Antibody Fv replacements against a PcfJ domain-containing protein

A tyrosine in a target loop, touched by all three heavy-chain CDRs of the starting antibody Fv, marks this site on a PcfJ domain-containing protein from Vibrionaceae. Nothing here is measured: both the structures and the effects on binding are computed predictions.

Target, possibly one domain of the protein: MHDVWSARQIDIRFEAVNPEKTEVPYPKCLADGYGISQIVDFEDLCAEAKEQLHCIAVYHNRIAAGHYAAFRMEYPERMTIGVSINPKKAYSYEVQQIAGYKNAVPSEETRKVVHEWFDACKSIYLSSKP

Starting Fv: VH: QVQLQHSGGGLEQPGGSLRISCAASGFTLSSNMFSWVRQAPGKGLQWVSTIYTSVGLSHYADSVRGRFTVSRDTSKNMVYLQMNSLRVEDTALYYCVKTYLQDSFWGQGTLVTVSS VL: DIQMTQSPATLSVSPGETVTLSCRASQSVHRSLAWYRHKAGQAPMILVSGASYRASGAPARFSGSGYGTEFTLTITSLQSEDFAVYYCLQDVHPPFTFGQGTKVEVK

Predicted starting complex, target first:
């Protein structure tokens, strides 16, 4: 059984268990483009979870620590994208999940666009290394 | 080096058709987003259409939906805009725009004039 | 559709001055906001994308900021090529929409 965001609406009491600073922007990673942009802080993460009715906000501490990143896709299909990060390895990013409203599954075309976005980010990273 | 070369353009009558083209060099089309942007005389910039060249998905401004079709031919590195049922208000300088993540690259544009 | 409103409409300034241009979106575009400079007779040139990322090839004197609905472009030490029209563009919610432009002209 793979790890999937819950379809339940976010429970605000959850924040009391995660007391980390919610005002500090998340570490920037990858690049925006192709209708995809990074979720920038905890307020933005909670807004995404509320709009999409899934539990991405439980990932706050992982995102703040740089082990995960969340992205908003506005077109061609409205999706949330989760990317796992292993900070101990050079460029160890993996698209872990793509889910829409109430964890709706993306179309095949949308999945291809997300992976092309992800591959373009990798190409930029590799071409900019010393 | 990314380069976008326009072709096509010219004068048409209202109700006519015209195809304008954009030849791409310095990259392949398979992983890019292309847009057409126009500027009517004395007006600002207006987005017209966008295509994801790898999957062929496209979007259009309301003013051209149903009349214009954006397409690509990856074997020729070409992007096209087929303009049907032309109107006088379609008169503009048409730019082809390649977007690669956060960068954009613009051609020099081609003029389309629609008049009786 | 998202309406993009630029201010001022026209700005009369001298070379070497520092100016700030404004762009307001009718609803949040998060950070998906680009700035373009458009000189007559030339193709538009991207200066900033993602609200604050200076585009490759854009001079260092350009900087952008903002999030959500309020955005600015700052140009330090204006050069002769900077007397042009500037457009903001939201590029996240089709139909993508430009602001109406700010003309920067010599005083």
């Amino acid at each position: 059984m793979h790890d999937v965001w819950s379809a339940r609406q976010i429970d605000i009491r959850f924040e009391a268990v995660n007391p980390e600073k919610t005002e500090v922007p998340y570490p920037k990673c990858l690049a925006d483009g192709y209708g995809i942009s990074q979720i920038v802080d905890f307020e933005d993460l909670c807004a995404e979870a509320k709009e999409q009715l899934h539990c991405i906000a439980v990932y706050h501490n992982r995102i703040a620590a740089g082990h995960y990143a969340a992205f908003r896709m506005e077109y061609p299909e409205r999706m949330t994208i989760g990317v796992s990060i292993n900070p101990k390895k050079a460029y160890s990013y993996e698209v872990q999940q793509i889910a829409g409203y109430k964890n709706a599954v993306p179309s095949e075309e949308t999945r291809k666009v997300v992976h092309e976005w992800f591959d373009a980010c990798k190409s930029i990273y590799l071409s900019s290394k010393p | 080096q990314v380069q976008l070369q326009h072709s096509g353009g010219g004068l048409e009558q209202p109700g006519g058709s015209l195809r304008i083209s954009c030849a791409a060099s310095g990259f392949t089309l398979s992983s890019n987003m292309f847009s057409w942007v126009r500027q009517a005389p004395g007006k600002g910039l207006q987005w017209v259409s966008t295509i994801y060249t790898s999957v062929g998905l496209s979007h259009y401004a309301d003013s051209v939906r149903g009349r214009f079709t954006v397409s690509r031919d990856t074997s020729k590195n070409m992007v096209y805009l087929q303009m049907n049922s032309l109107r006088v208000e379609d008169t503009a300088l048409y730019y082809c725009v390649k977007t690669y993540l956060q960068d954009s690259f613009w051609g020099q544009g081609t003029l389309v004039t629609v008049s009786s | 559709d998202i309406q993009m409103t630029q201010s001022p409409a026209t700005l009369s300034v001298s070379p070497g001055e520092t100016v700030t241009l404004s762009c307001r979106a009718s609803q949040s575009v998060h950070r998906s906001l680009a700035w373009y400079r458009h000189k007559a007779g030339q193709a538009p040139m991207i200066l900033v994308s993602g609200a604050s990322y200076r585009a490759s090839g854009a001079p260092a004197r350009f900087s952008g900021s903002g999030y959500g609905t309020e955005f600015t472009l700052t140009i330090t030490s204006l050069q002769s090529e900077d007397f042009a029209v500037y457009y903001c563009l939201q590029d996240v919610h089709p139909p993508f929409t430009f602001g109406q432009g700010t003309k920067v002209e010599v005083k």

Numbering is sequential along each chain and follows no antibody scheme. The heavy chain covers that tyrosine, Tyr34, along with target Tyr75, Pro76 and a helical face running from Glu109 to Ile124. The light chain meets a more charged surface that includes target Asp32, Asp44, Arg72 and Glu74. Each mutant is made from and compared with the incumbent, the best design so far.

Mutant 1. Heavy-chain Y100H and L101F with light-chain D91H rank lower than the starting Fv. In CDR-H3, Tyr100 lies against target Ala120 and Ile124, whereas histidine only grazes Ile124. Phe101 keeps the leucine's partners and adds target Asp32, Gly33 and Trp117. Light-chain position 91 stays at the fringe of target Tyr75. The three effects cannot be separated here.

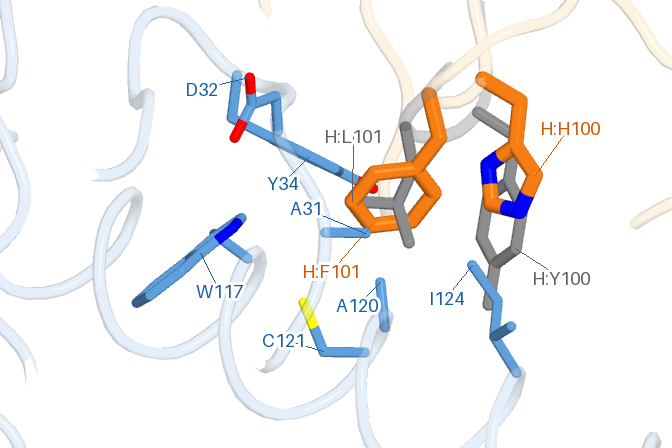
Heavy-chain Y100H and L101F near target Tyr34, Trp117, Ala120 and Ile124, with old side chains gray, new ones orange and target residues blue. Dashes in these pictures mark polar contacts in a single prediction; some don't hold up in repeat predictions, and the text doesn't count them.

Mutant 2. Heavy-chain L101E is strongly disfavored by the calculation. Leucine sits between target loop residues Ala31 and Tyr34 and helix residues Ala120, Cys121 and Ile124. Glutamate keeps only Ala31, the Fv shifts, and heavy-chain Tyr52 leaves target Pro76 and Val113. This largely nonpolar pocket probably cannot repay the cost of stripping water from a carboxylate.

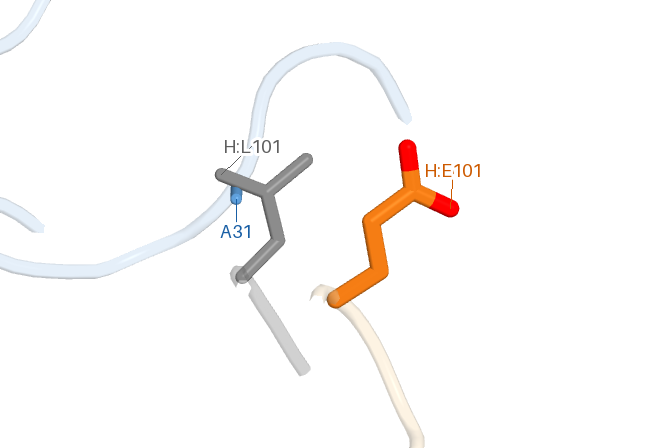
Heavy-chain L101E beside target Ala31, with the old binder superposed on the new pose.

Mutant 3. Heavy-chain L101I leaves predicted binding about the same and is not kept. Isoleucine retains target Tyr34, Ala120 and Ile124, and exchanges Ala31 and Cys121 for Trp117. The pocket appears to accept different branching in an aliphatic side chain of the same size.

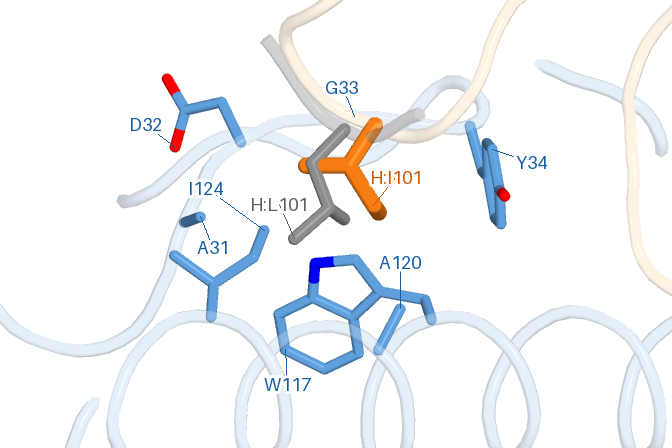
Heavy-chain L101I among target Ala31, Tyr34, Trp117, Ala120 and Ile124.

Mutant 4. Light-chain R31W gives a much poorer predicted binder. The CDR-L1 arginine forms a salt bridge with target Asp32 and rests against Val40. With tryptophan, the Fv cannot be placed reliably, so its new contacts are unknown. Lost charge pairing and the bulk of the indole are both plausible causes.

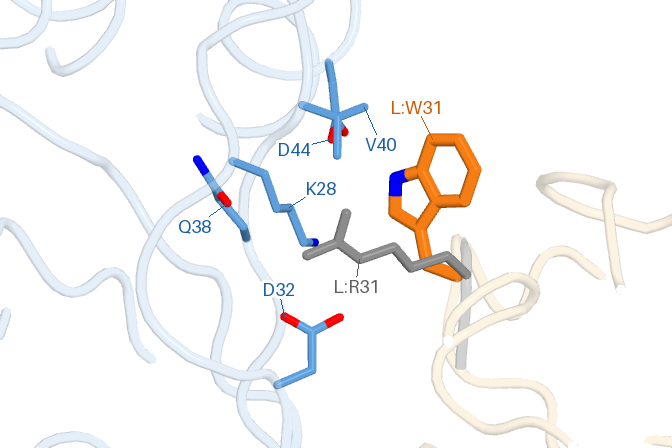
Light-chain R31W with target Lys28, Asp32, Gln38, Val40 and Asp44.

Mutant 5. Heavy-chain L101D is predicted to diminish binding. Like glutamate, aspartate holds on to target Ala31 alone, and the Fv moves, taking heavy-chain Met33 off target Tyr34. Charge again seems ill suited to the pocket, though the contacts do not explain why the shorter acid costs less.

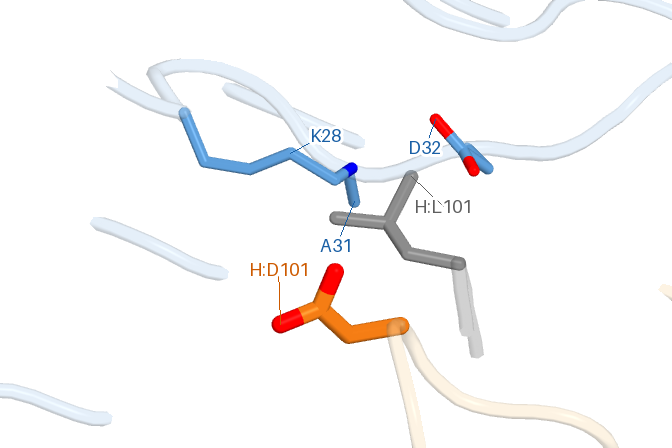
Heavy-chain L101D near target Lys28, Ala31 and Asp32, with the old binder overlaid on the new pose.

Mutant 6. Light-chain P94M ranks higher and becomes the incumbent. Both proline and methionine at this CDR-L3 position lie against target Tyr75. Elsewhere, heavy-chain Tyr52 loses its packing against target Tyr34 and its hydrogen bond to that residue's backbone. A flexible thioether may fit the Tyr75 ring more closely, but the contacts alone do not account for the gain.

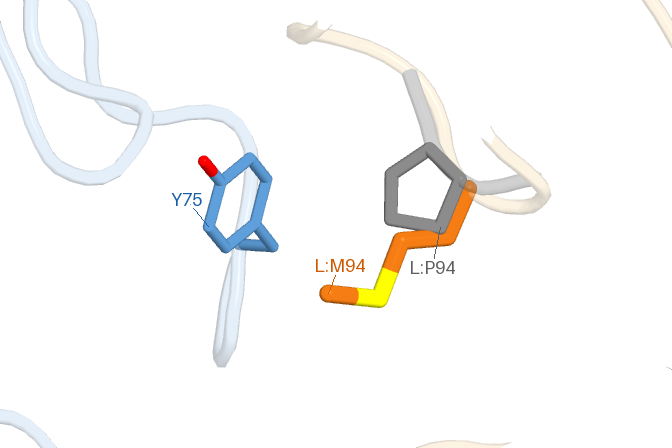
Light-chain P94M beside target Tyr75.

Mutant 7. With heavy-chain S54F, predicted binding is weaker. The CDR-H2 serine donates a hydrogen bond to target Glu116, while phenylalanine merely leans on it. Heavy-chain Met33 and Leu57 also lose touch with target Tyr34 and Glu109, respectively, although the light chain gains some packing. A small hydroxyl is probably a better neighbor for the carboxylate than a nonpolar ring.

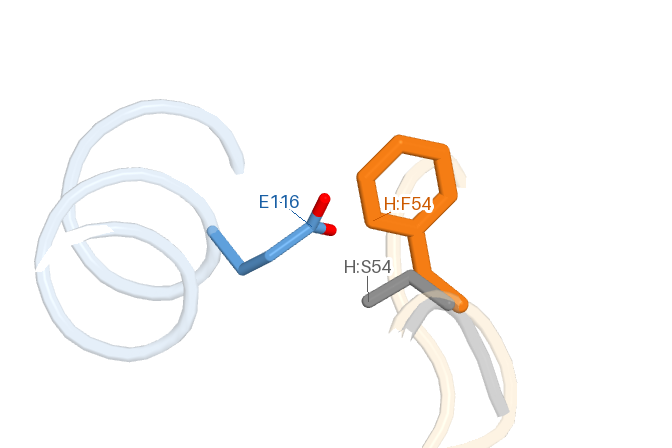
Heavy-chain S54F beside target Glu116.

Mutant 8. Heavy-chain L57Y with light-chain S32Q and F96L ranks far lower. Heavy-chain Tyr57 keeps the leucine's contacts with target Pro76 and Glu109, and light-chain Leu96 still meets target Tyr75. Light-chain Gln32 presses against target Asp32 and Ser37, where serine only brushes Ser37. These contacts reveal neither the cause of the drop nor the replacement responsible.

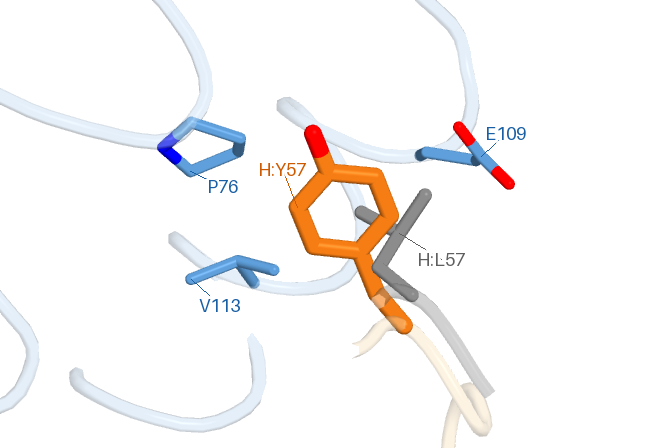
Heavy-chain L57Y with target Pro76, Glu109 and Val113.

Mutant 9. Heavy-chain L101F, now on its own, is disfavored. The ring keeps the leucine's contacts with target Tyr34, Ala120, Cys121 and Ile124 and extends to Ala31, Asp32, Gly33 and Trp117. Touching more residues need not mean fitting better, and here it may reflect crowding between loop and helix.

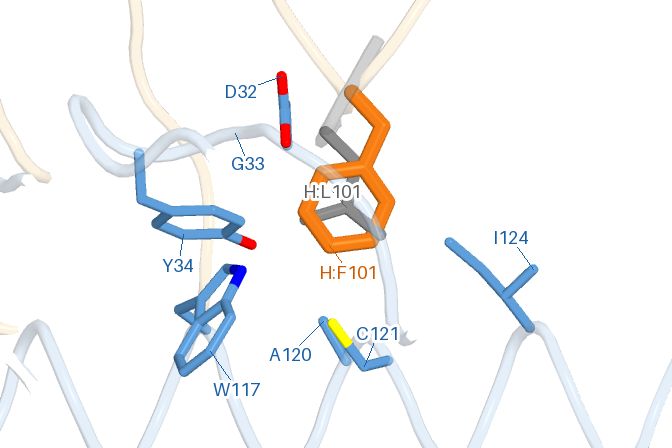
Heavy-chain L101F among target Asp32, Tyr34, Trp117, Cys121 and Ile124.

Mutant 10. Heavy-chain S31R and S54T with light-chain R31D make predicted binding far weaker. In the incumbent, heavy-chain Ser31 has a backbone hydrogen bond with target Tyr34, heavy-chain Ser54 bonds to target Glu116, and light-chain Arg31 pairs with target Asp32. The mutant yields no trustworthy complex. Repulsion between the new aspartate and Asp32 is a reasonable suspect, but it is not tested alone.

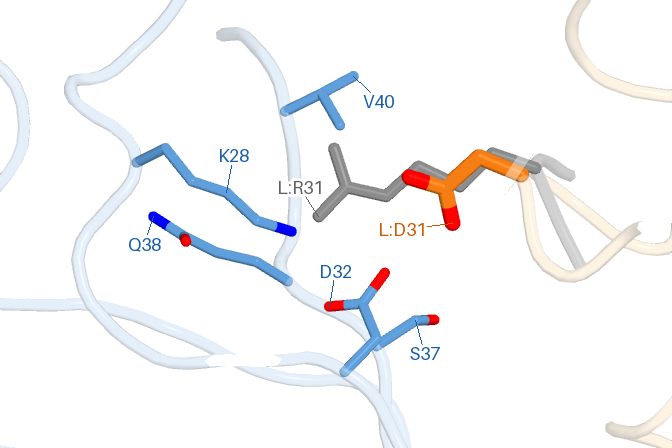
Light-chain R31D with target Lys28, Asp32, Ser37, Gln38 and Val40.

Mutant 11. Light-chain R31Y is a poorer predicted binder. Tyrosine preserves the packing against target Val40 but gives up the salt bridge to Asp32. New hydrogen bonds from light-chain His30 and His93 to target Arg72 and Glu74, respectively, do not make up the difference. Together with R31W, this suggests that the position needs its positive charge.

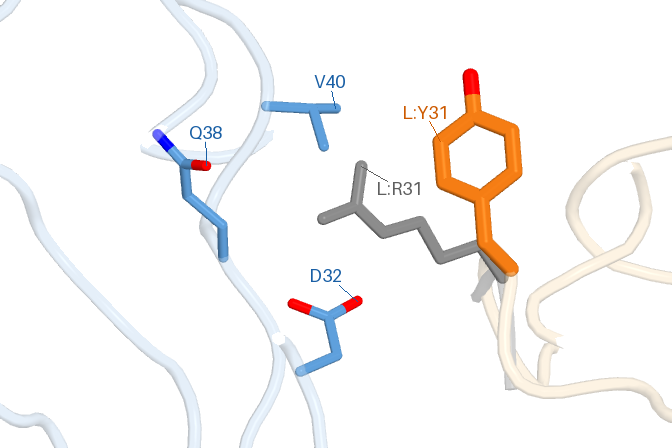
Light-chain R31Y near target Asp32, Gln38 and Val40.

Mutant 12. Light-chain V92F, H93F and F96Y rank about level with the incumbent, which stays. In CDR-L3, Phe92 reaches beyond target Glu74 to Arg72 and Met73, and Phe93 remains on Glu74. Tyr96 leaves target Tyr75 and just skims Gly35, while heavy-chain Ser58 and His59 pick up Tyr75. The gains and losses may cancel.

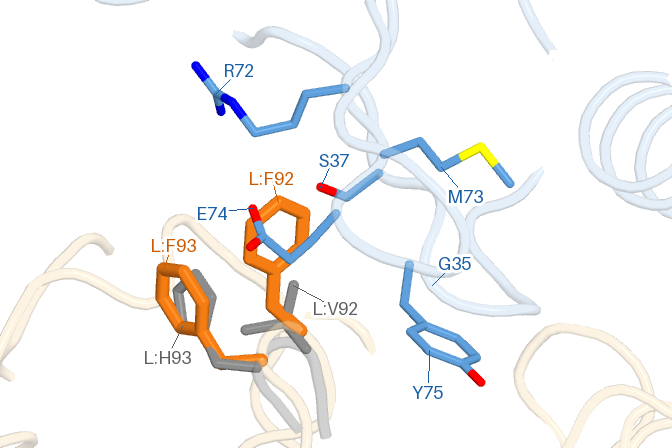
Light-chain V92F and H93F near target Arg72, Met73, Glu74 and Tyr75.

Mutant 13. Heavy-chain N32Q, T99V and L101W are heavily disfavored. The original Asn32 and Thr99 hardly reach target Tyr34, while Leu101 occupies the pocket beside it. The mutant's placement is too uncertain to assign contacts. Tryptophan may overfill the pocket, in line with L101F, but the other replacements could contribute.

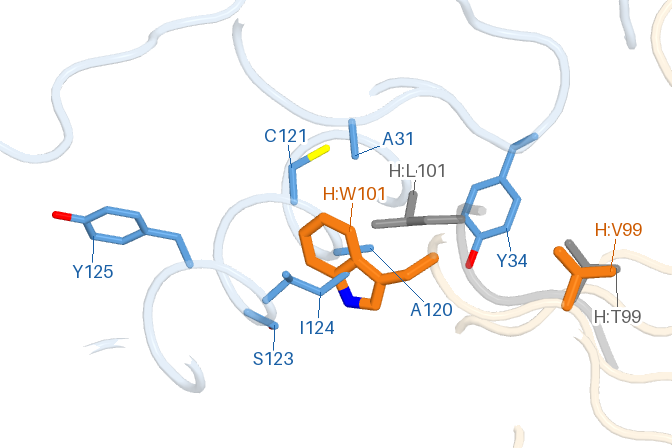
Heavy-chain L101W and T99V, laid onto the incumbent's pose, near target Tyr34, Ala120, Cys121 and Ile124.

Mutant 14. Heavy-chain Y52F and L57I with light-chain V92N are predicted to boost binding, and all join P94M in the new incumbent. In CDR-H2, Phe52 keeps target Tyr75 and Val113 and adds Pro76, Ile57 retains Pro76 and Glu109, and the neighboring Val55 gains Glu109. Light-chain Asn92 only grazes target Glu74 and Tyr75, where valine lies against Glu74. Heavy-chain Tyr52 already loses its hydrogen bond in mutant 6, so shedding the hydroxyl may allow snugger nonpolar packing at little cost. The gain can be credited only to the set.

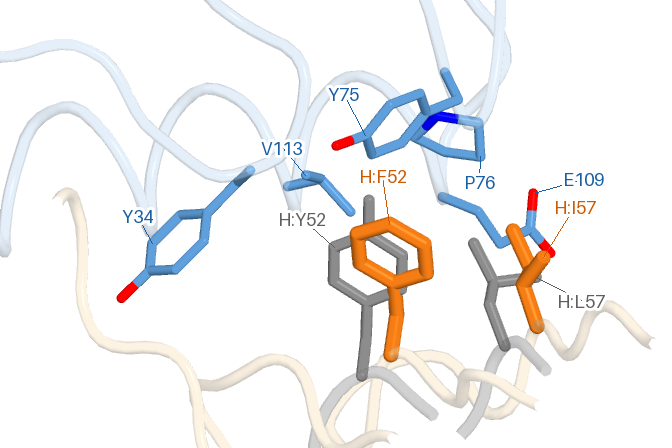
Heavy-chain Y52F and L57I with target Tyr34, Tyr75, Pro76, Glu109 and Val113.

Mutant 15. Light-chain S32Q, H93K and M94I make little difference to predicted binding and are not carried forward. Gln32 and Lys93 turn marginal contacts with target Ser37 and Glu74, respectively, into firmer packing. Ile94 takes over the methionine's place on target Tyr75, while light-chain Arg31 loses target Val40. This part of the interface seems to allow some variation.

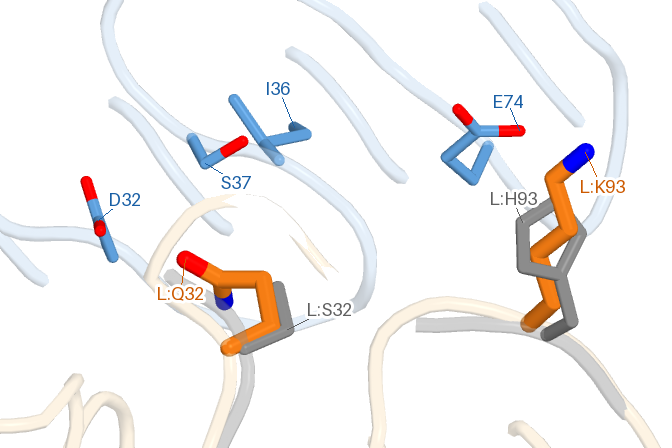
Light-chain S32Q and H93K near target Asp32, Ile36, Ser37 and Glu74.

Mutant 16. Heavy-chain L101F, made in the current incumbent, ranks lower. Phenylalanine gains target Ala31, Asp32 and Trp117 but forfeits both the packing and the backbone hydrogen bond that leucine makes with Tyr34. Heavy-chain Tyr100 also comes off target Ala120. The ring again appears too large to sit comfortably.

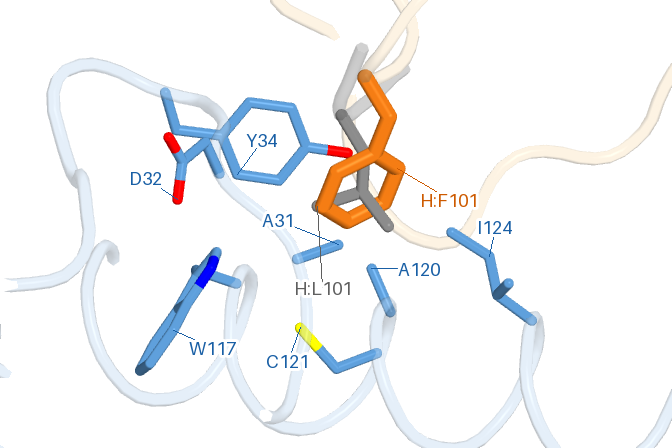
Heavy-chain L101F with target Ala31, Asp32, Tyr34, Trp117 and Ala120.

Mutant 17. Heavy-chain S31N is roughly neutral in the calculation, so the incumbent stands. The CDR-H1 serine rests against target Glu116, whereas asparagine makes only glancing contact with Glu116 and Tyr34. The serine's packing probably contributes little.

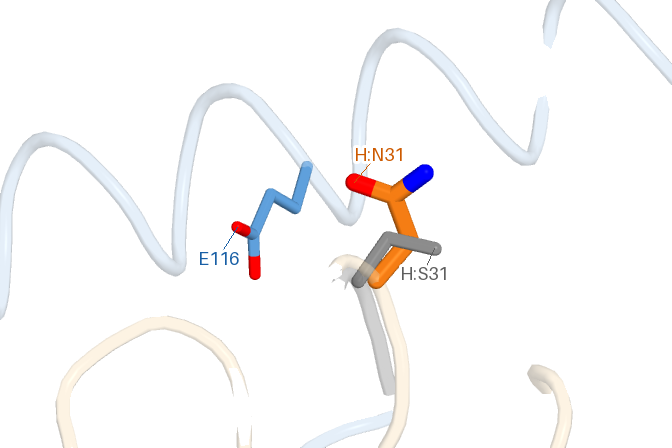
Heavy-chain S31N beside target Glu116.

The best design overall is mutant 14, a far better predicted binder than the starting Fv. It carries heavy-chain Y52F and L57I and light-chain V92N and P94M, and its interface is modelled with confidence.

Final Fv: VH: QVQLQHSGGGLEQPGGSLRISCAASGFTLSSNMFSWVRQAPGKGLQWVSTIFTSVGISHYADSVRGRFTVSRDTSKNMVYLQMNSLRVEDTALYYCVKTYLQDSFWGQGTLVTVSS VL: DIQMTQSPATLSVSPGETVTLSCRASQSVHRSLAWYRHKAGQAPMILVSGASYRASGAPARFSGSGYGTEFTLTITSLQSEDFAVYYCLQDNHMPFTFGQGTKVEVK

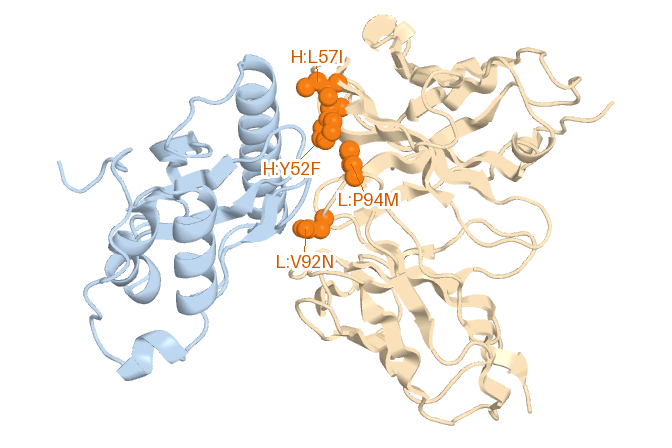
The whole final complex, with the target pale blue, the binder pale orange and side chains that differ from the start as orange spheres.

For this target, the predictions favor two anchors. One is a medium-sized aliphatic side chain, leucine or isoleucine, at heavy-chain position 101, between target Tyr34 and the helix bearing Ala120 and Ile124. The other is arginine at light-chain position 31, paired with target Asp32. They also favor a small hydrogen-bond donor, serine, at heavy-chain position 54, facing target Glu116.

Around target Tyr75, Pro76 and Val113, the preferred surface is nonpolar: heavy-chain Phe52 and Ile57 with light-chain Met94 and Phe96, although only the methionine's benefit is isolated. Heavy-chain position 31 and light-chain positions 92 and 93 appear more permissive. The predictions argue against acids or aromatic rings at heavy-chain position 101, a bulky ring at heavy-chain position 54, and giving up the salt bridge to target Asp32, even when the replacement brings new contacts.